User: The target is a YCII-related domain-containing protein.

Target sequence: MYYALFYDYVPGILERRGPFRPGHLDLVRAHHERGELLMAGAWGEPVDGALFIFKADGPETIEAFVESDPYVKNGLVVAHRIRQWNVVTGGGEQ

Starting nanobody, numbered sequentially like the target: EVQLVESGGGLVQPGGSLRLSCAASGFTFDDYNMAWFRQAPGKEREGVSGISSRSGTTYYADSVKGRFTISSDNAKNTVYLQMNSLRPEDTAVYYCAREDLSEADADSLFGNFYWGKGTLVTVSS

In silico complex, binder last:
């Protein structure tokens, strides 16, 4: 199943995230290497949010990612949402 | 030109200590976040610790928390990593890194770092 994880960041996220980037990047790489995290990116000018696309058997994998994320643990993410994403076009073969 | 030069690596016995230094030049030091990464043989480069030169806010990976301390001396443009209670698992090349803070960097997957050349730490009997 595909899941979308949305982050809404605090103002000034590019300057504020710096100390926590090593831990965030390690987390992202670990989930990516396991084939769970497929895509990750940020948006906004200035940056104010991010999207993470997961392939997992349930939302528990995404919940574990959020719980482990130094950005979340240190108050840089104002809100997050996890949505199961029903892919019609793109994704893996149906 | 951004330059980061690590020093202080070496061979040490388990339980020992080392202090790594990273001398930085070519930028205004207290405008940037600094970090230590490491790469063990056969493994991906991983984050060890981070520090804001401006605020002094720090981060440590769980594997080193309580044993390693990151600090900065802004007057000397230098970041340190004090490593105590060293274990064989800490054996790696340690890299100093400066975060790239440009908005253009927000288009990369997780941004780019400027990297030092690394200093080898070997923890062995």

Advisor: All structures and outcomes here are computed, with designs judged by their predicted interfaces rather than by measurement.

User: What happens with T57S/F113V in the binder?

Advisor: Thr57 in CDR2 rests against the target's Pro19 and Phe20, and Phe113 in CDR3 against its Arg21 and Leu25. The variant ranks far below the start, with no reliably predicted binding arrangement. Both replacements remove nonpolar surface, which may matter, but their effects cannot be separated.

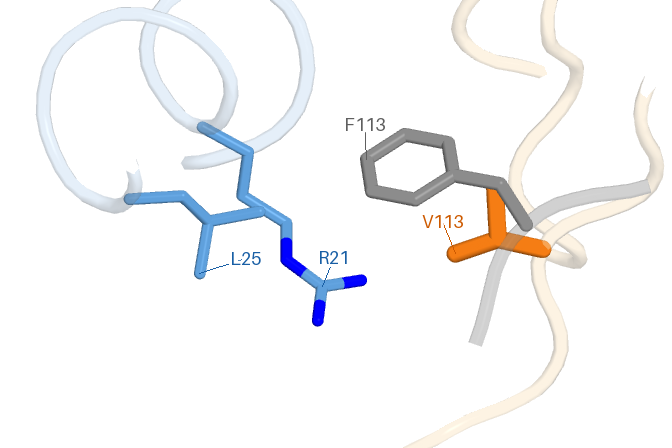
F113V overlaid on the earlier pose near Arg21 and Leu25, with the old side chain gray, the new one orange and target residues blue. In every panel, a dashed line is a polar contact in that particular model; the text counts only contacts that most of the models share.

User: How does N33S fare?

Advisor: Asn33 in CDR1 lies against the target's Gly18. This variant is expected to be a much stronger binder and becomes the running best. Ser33 keeps the same partner, so the contacts alone do not explain the gain. Perhaps a shorter polar side chain fits more easily where glycine leaves the helix backbone exposed.

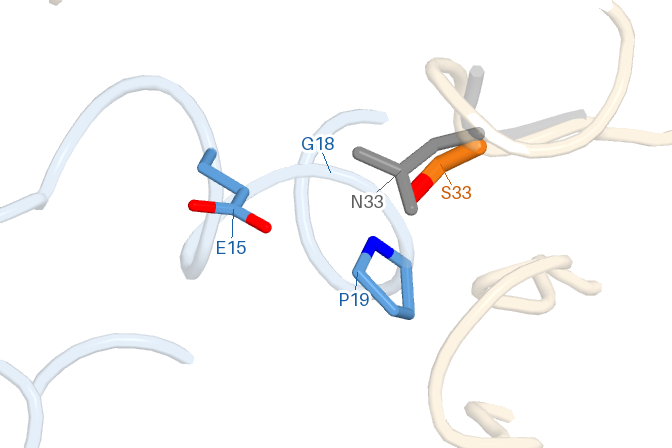
N33S beside the target's Glu15, Gly18 and Pro19.

User: With Ser33 in place, what about T58K?

Advisor: Thr58 in CDR2 only grazes the target's Pro19 and Phe20. The ranking is essentially unchanged, and the replacement is not kept. Lys58 brushes Phe20, while the binder's Tyr59 adds contact with the target's Pro22. The position seems peripheral enough to accept a long, charged side chain.

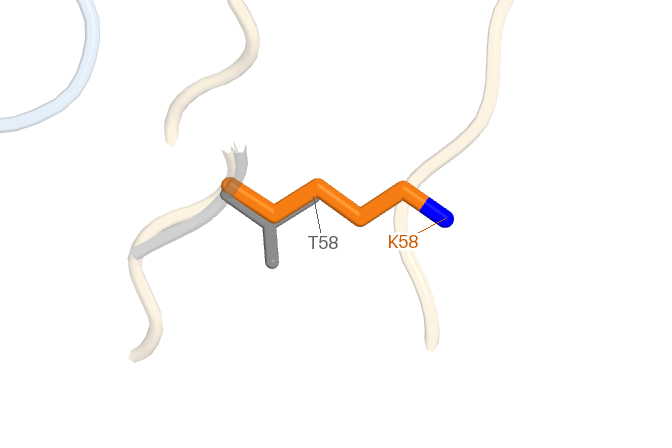
T58K, with no target residue close enough to be drawn.

User: And Y59H, next door?

Advisor: Tyr59 in CDR2 covers the target's Pro19, Phe20, Gly23 and Pro70. Histidine ranks far worse, and the complex can no longer be modelled with confidence. Its smaller, more polar ring is probably a poor match for this largely nonpolar patch.

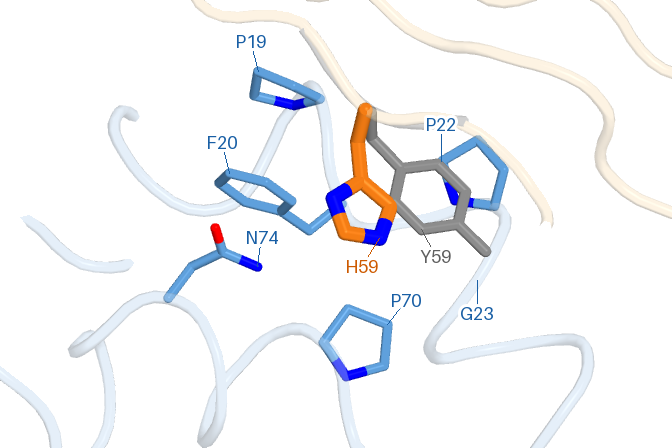
Y59H overlaid on the earlier pose, near target residues including Pro19, Phe20, Gly23 and Pro70.

User: What does D107M/L109S do in CDR3?

Advisor: Asp107 contacts the target's Ala40, and Leu109 its His32. The pair is predicted to be very harmful. Met107 hardly reaches Ala40, and Ser109 has no consistent partner. Losing leucine's packing against the histidine ring is a plausible cause, though the loss of aspartate could also contribute.

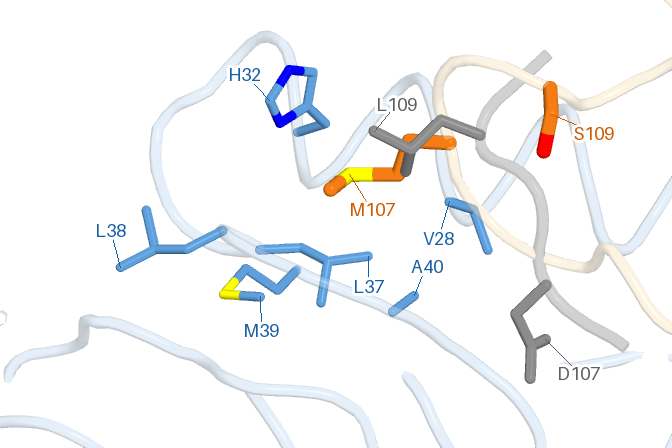
D107M/L109S near the target's Val28, His32 and Ala40, with the old binder overlaid on the new pose.

User: How about G50I/G111F?

Advisor: Gly50 in CDR2 skims the target's Pro19, and Gly111 in CDR3 skims its Arg21 and Leu25. The variant ranks far lower and lacks a dependable pose. Bulky side chains may not fit here, or the loops may need glycine's backbone freedom. Either replacement could be responsible.

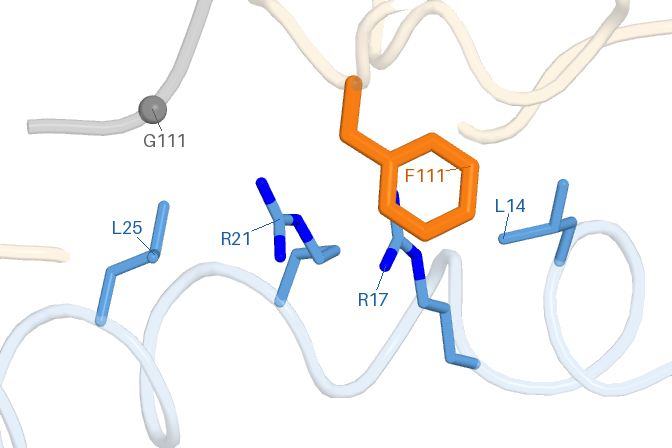
G111F overlaid on the earlier pose near the target's Leu14, Arg17, Arg21 and Leu25.

User: What comes of S33G/A35P in CDR1?

Advisor: Ser33 sits against the target's Gly18, while Ala35 just reaches its Pro22. A much weaker binder is expected. Gly33 only brushes Gly18 and Pro19, although Pro35 presses against Pro22. Elsewhere, the binder's Tyr32 and Tyr59 gain the target's Glu15 and Pro22 respectively, and its Ser108 makes a backbone hydrogen bond to Arg21, but its Leu109 loses His32. The new contacts evidently do not compensate, perhaps because glycine and proline disturb the local backbone.

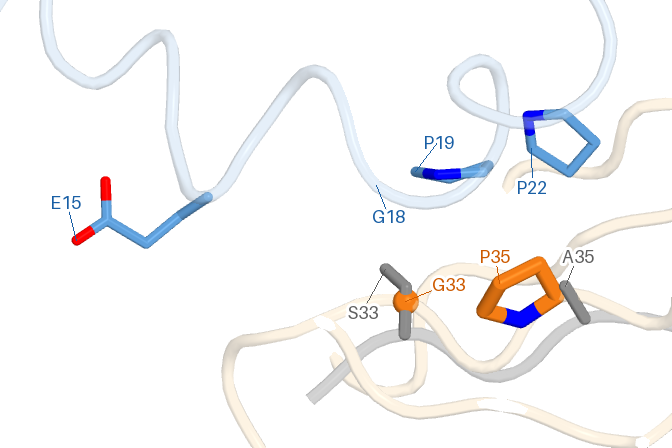
S33G/A35P beside the target's Glu15, Gly18, Pro19 and Pro22.

User: And S52R/Y59A in CDR2?

Advisor: Ser52 touches the target's Pro19, at the patch Tyr59 covers. This variant ranks far worse, with no trustworthy placement on the target. Removing the aromatic ring is a likely cause, given the histidine result, but arginine might also crowd Pro19.

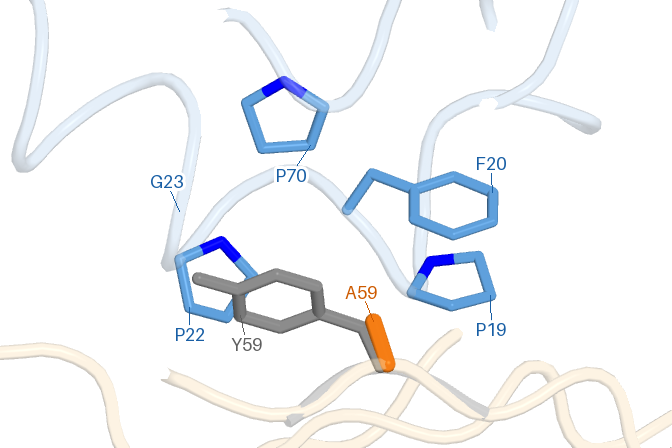
Y59A overlaid on the earlier pose near the target's Pro19, Phe20, Pro22, Gly23 and Pro70.

User: What is predicted for M34I/D105T?

Advisor: Met34 in CDR1 has no regular target contact, and Asp105 in CDR3 lightly touches the target's Arg17, Arg21 and Ala42. The variant ranks higher and becomes the running best, carrying Ser33 along. Ile34 still has no partner, Thr105 settles against the target's Leu14, and the binder's Ala35 now rests on Pro22. Threonine's methyl group may suit leucine, while Ile34 might adjust CDR1 from within, but neither is tested alone.

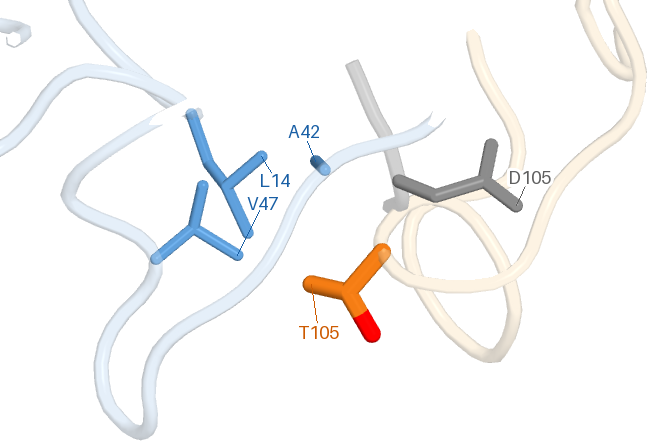
D105T near the target's Leu14, Ala42 and Val47.

User: On that background, how does F113L do?

Advisor: Phe113 here leans on the target's Leu25. Leucine ranks lower, only grazing Arg21 and Leu25. The binder's Phe37 and Phe110 pick up Leu25 and its Leu101 picks up the target's Leu14, while its Thr57 loses Pro19. Being hydrophobic seems insufficient at 113, where the larger ring probably fills the space better.

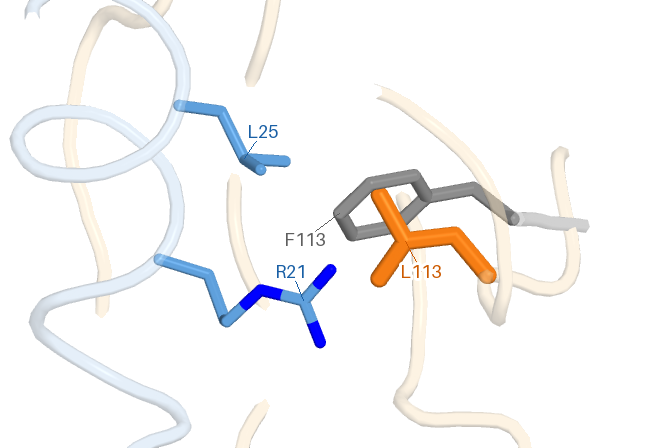
F113L beside the target's Arg21 and Leu25.

User: What about Y59K/G111W?

Advisor: Tyr59 still spans the target's Pro19, Phe20, Gly23 and Pro70, and Gly111 lies at the edge of its Arg21 and Leu25. The pair is predicted to be severely harmful, leaving the pose uncertain. Lysine brings charge to a nonpolar patch, and tryptophan could crowd the interface or strain CDR3. Either might suffice.

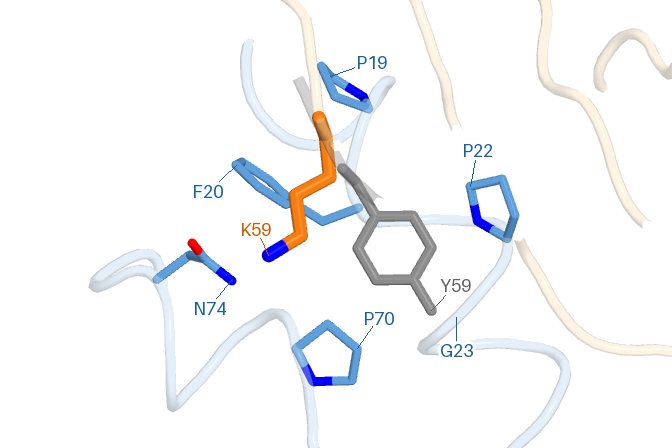
Y59K near target residues including Pro19, Phe20, Gly23 and Pro70.

User: And Y59W by itself?

Advisor: This replaces the same tyrosine over the target's Pro19, Phe20, Gly23 and Pro70. It is predicted to be harmless but no improvement, so Tyr59 stays. Trp59 keeps those partners and adds Pro22. Proline rings pack well against aromatic faces, and the variants at 59 together suggest that a large aromatic ring matters more than tyrosine's hydroxyl.

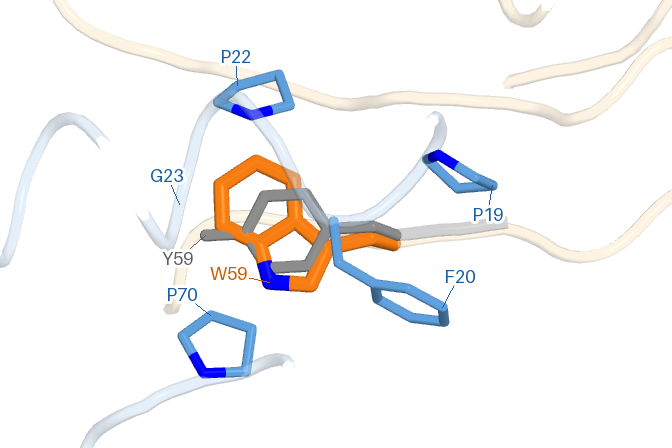
Y59W against the target's Pro19, Phe20, Pro22, Gly23 and Pro70.

User: How does G111A/F113M compare?

Advisor: Gly111 brushes the target's Arg21 and Leu25, and Phe113 bears on Leu25. The variant is expected to be a weaker binder. Ala111 retains only a faint touch on Arg21, and Met113 makes no lasting contact. Flexible methionine may be a poor substitute for the ring, though alanine could share the blame.

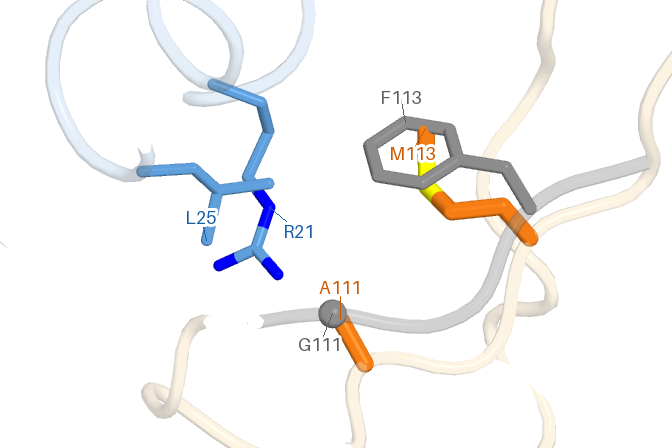
G111A/F113M near the target's Arg21 and Leu25.

User: What happens with F110G?

Advisor: Phe110 in CDR3 lies against the target's Arg29 and His32. The variant ranks about level with the running best and is not adopted. Gly110 has no stable contact, so the contacts do not explain this tolerance. A ring that touches the target apparently need not contribute much.

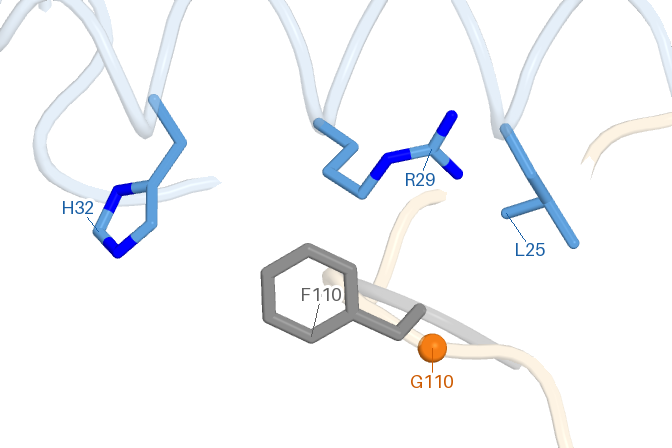
F110G near the target's Leu25, Arg29 and His32.

User: Back in CDR2, what about G50A/T57G?

Advisor: Gly50 is at the margin of the target's Pro19, and Thr57 sits against its Pro19 and Phe20. The result ranks much lower. Ala50 gains contact with Pro19 and Pro22, but Gly57 only skims Pro19, and the binder's Ala35 loses Pro22. The cost could come from losing threonine's packing, from the added methyl displacing its neighbours, or both.

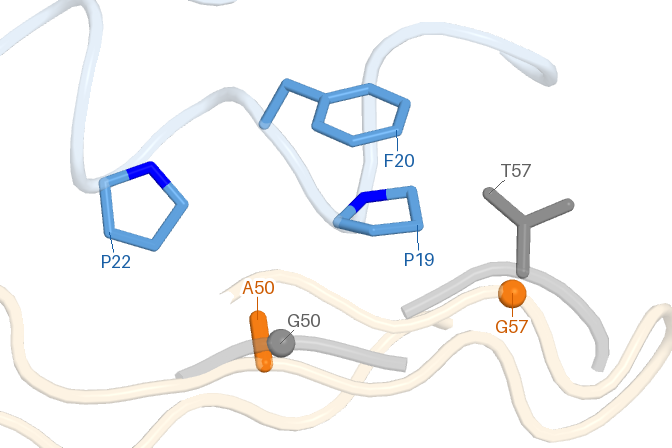
G50A/T57G beside the target's Pro19, Phe20 and Pro22.

User: And T57Y?

Advisor: The starting point is again threonine against the target's Pro19 and Phe20. Tyrosine ranks worse. Despite its size, it touches both only lightly, while the binder's Tyr59 loses Pro19 and its Leu109 loses the target's Val28. Since the variants with serine or glycine here also fall, albeit with second replacements, compact, branched threonine may be the closest fit.

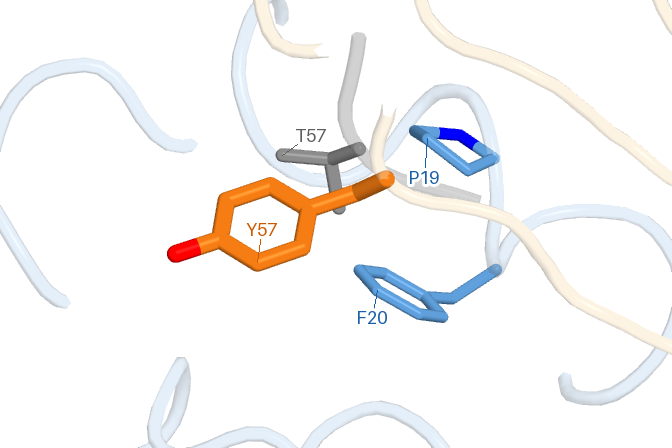
T57Y near the target's Pro19 and Phe20.

User: What does F113S do?

Advisor: It takes away the ring resting on the target's Leu25. The variant is expected to be a far weaker binder, and no convincing pose emerges. Small, polar serine presumably leaves Leu25 uncovered, which would explain a steeper drop than with leucine.

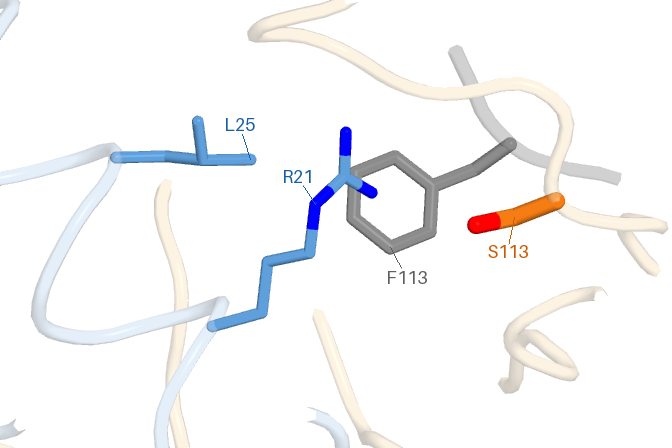
F113S near the target's Arg21 and Leu25.

User: How does I51V fare?

Advisor: Ile51 in CDR2 has only marginal contact with the target's Pro19. The replacement is predicted to be neutral and is not carried forward. Val51 touches Pro19 just as lightly, suggesting that either branched hydrophobic residue serves here.

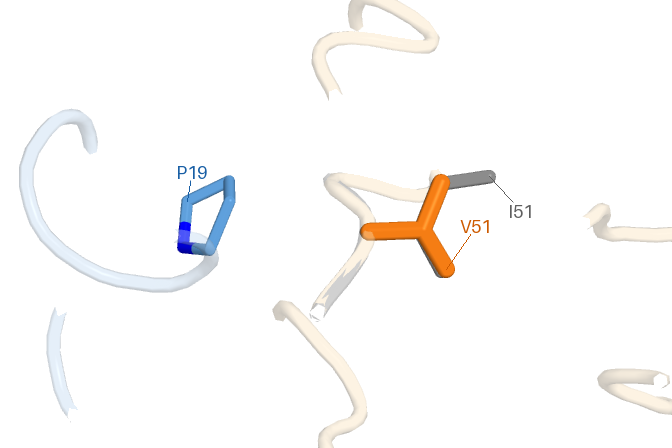
I51V near the target's Pro19.

User: And E99A?

Advisor: Glu99 in CDR3 forms salt bridges with the target's Arg17 and Arg21, and also lies along Arg21. Alanine ranks far worse. It scarcely reaches Arg21 and the salt bridges vanish, although the binder's Phe113 gains contact with that arginine. The likely cost is leaving these positive charges without their acidic partner.

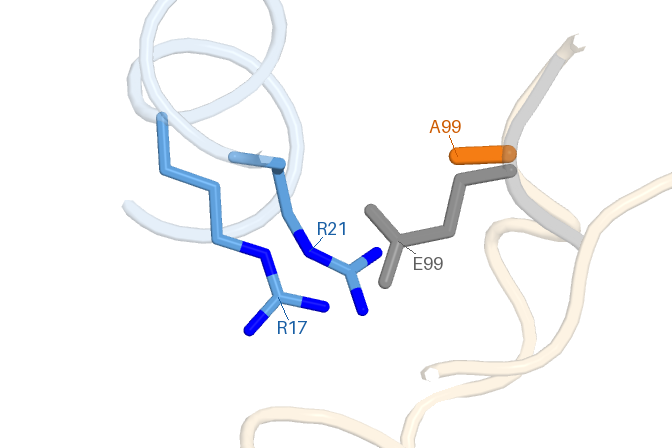
E99A near the target's Arg17 and Arg21.

User: Which design is best overall?

Advisor: The one carrying N33S/M34I/D105T. It ranks far above the start, and its interface is predicted with moderate confidence.

Final sequence: EVQLVESGGGLVQPGGSLRLSCAASGFTFDDYSIAWFRQAPGKEREGVSGISSRSGTTYYADSVKGRFTISSDNAKNTVYLQMNSLRPEDTAVYYCAREDLSEATADSLFGNFYWGKGTLVTVSS

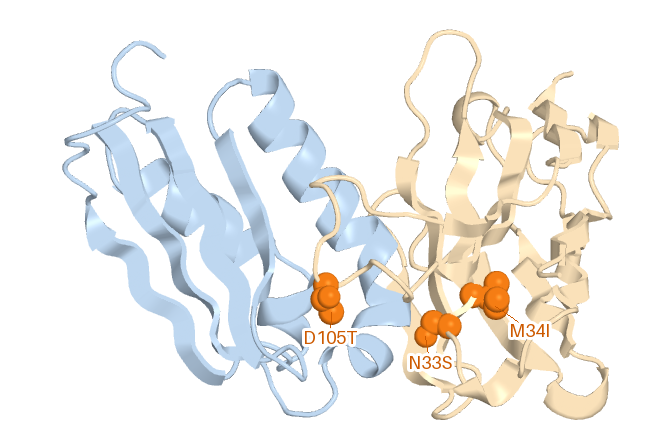
The final complex, with the target pale blue, the binder pale orange and side chains that differ from the start as orange spheres.

User: What does this target want from a binder?

Advisor: The predictions favor close packing along the target's helical surface, together with an acidic partner for its Arg17 and Arg21, supplied by the binder's Glu99. Binder position 59 does best with a large aromatic, tyrosine or tryptophan, over the target's Pro19, Phe20, Gly23 and Pro70. Position 113 favors phenylalanine against Leu25, position 33 serine against Gly18, and position 57 threonine beside Pro19 and Phe20.

Leu109 near the target's His32, and Thr105 near its Leu14 together with Ile34, also look worth keeping, though that evidence comes from paired replacements. Binder positions 51, 58 and 110 tolerate the changes tried.

The predictions argue against removing the charge at 99, shrinking the rings at 59 or 113, or putting a bulky ring at 57. Less certainly, they disfavor enlarging Gly50 or Gly111, or combining glycine at 33 with proline at 35. Extra contacts alone are a poor guide, since several variants gain them and still rank lower.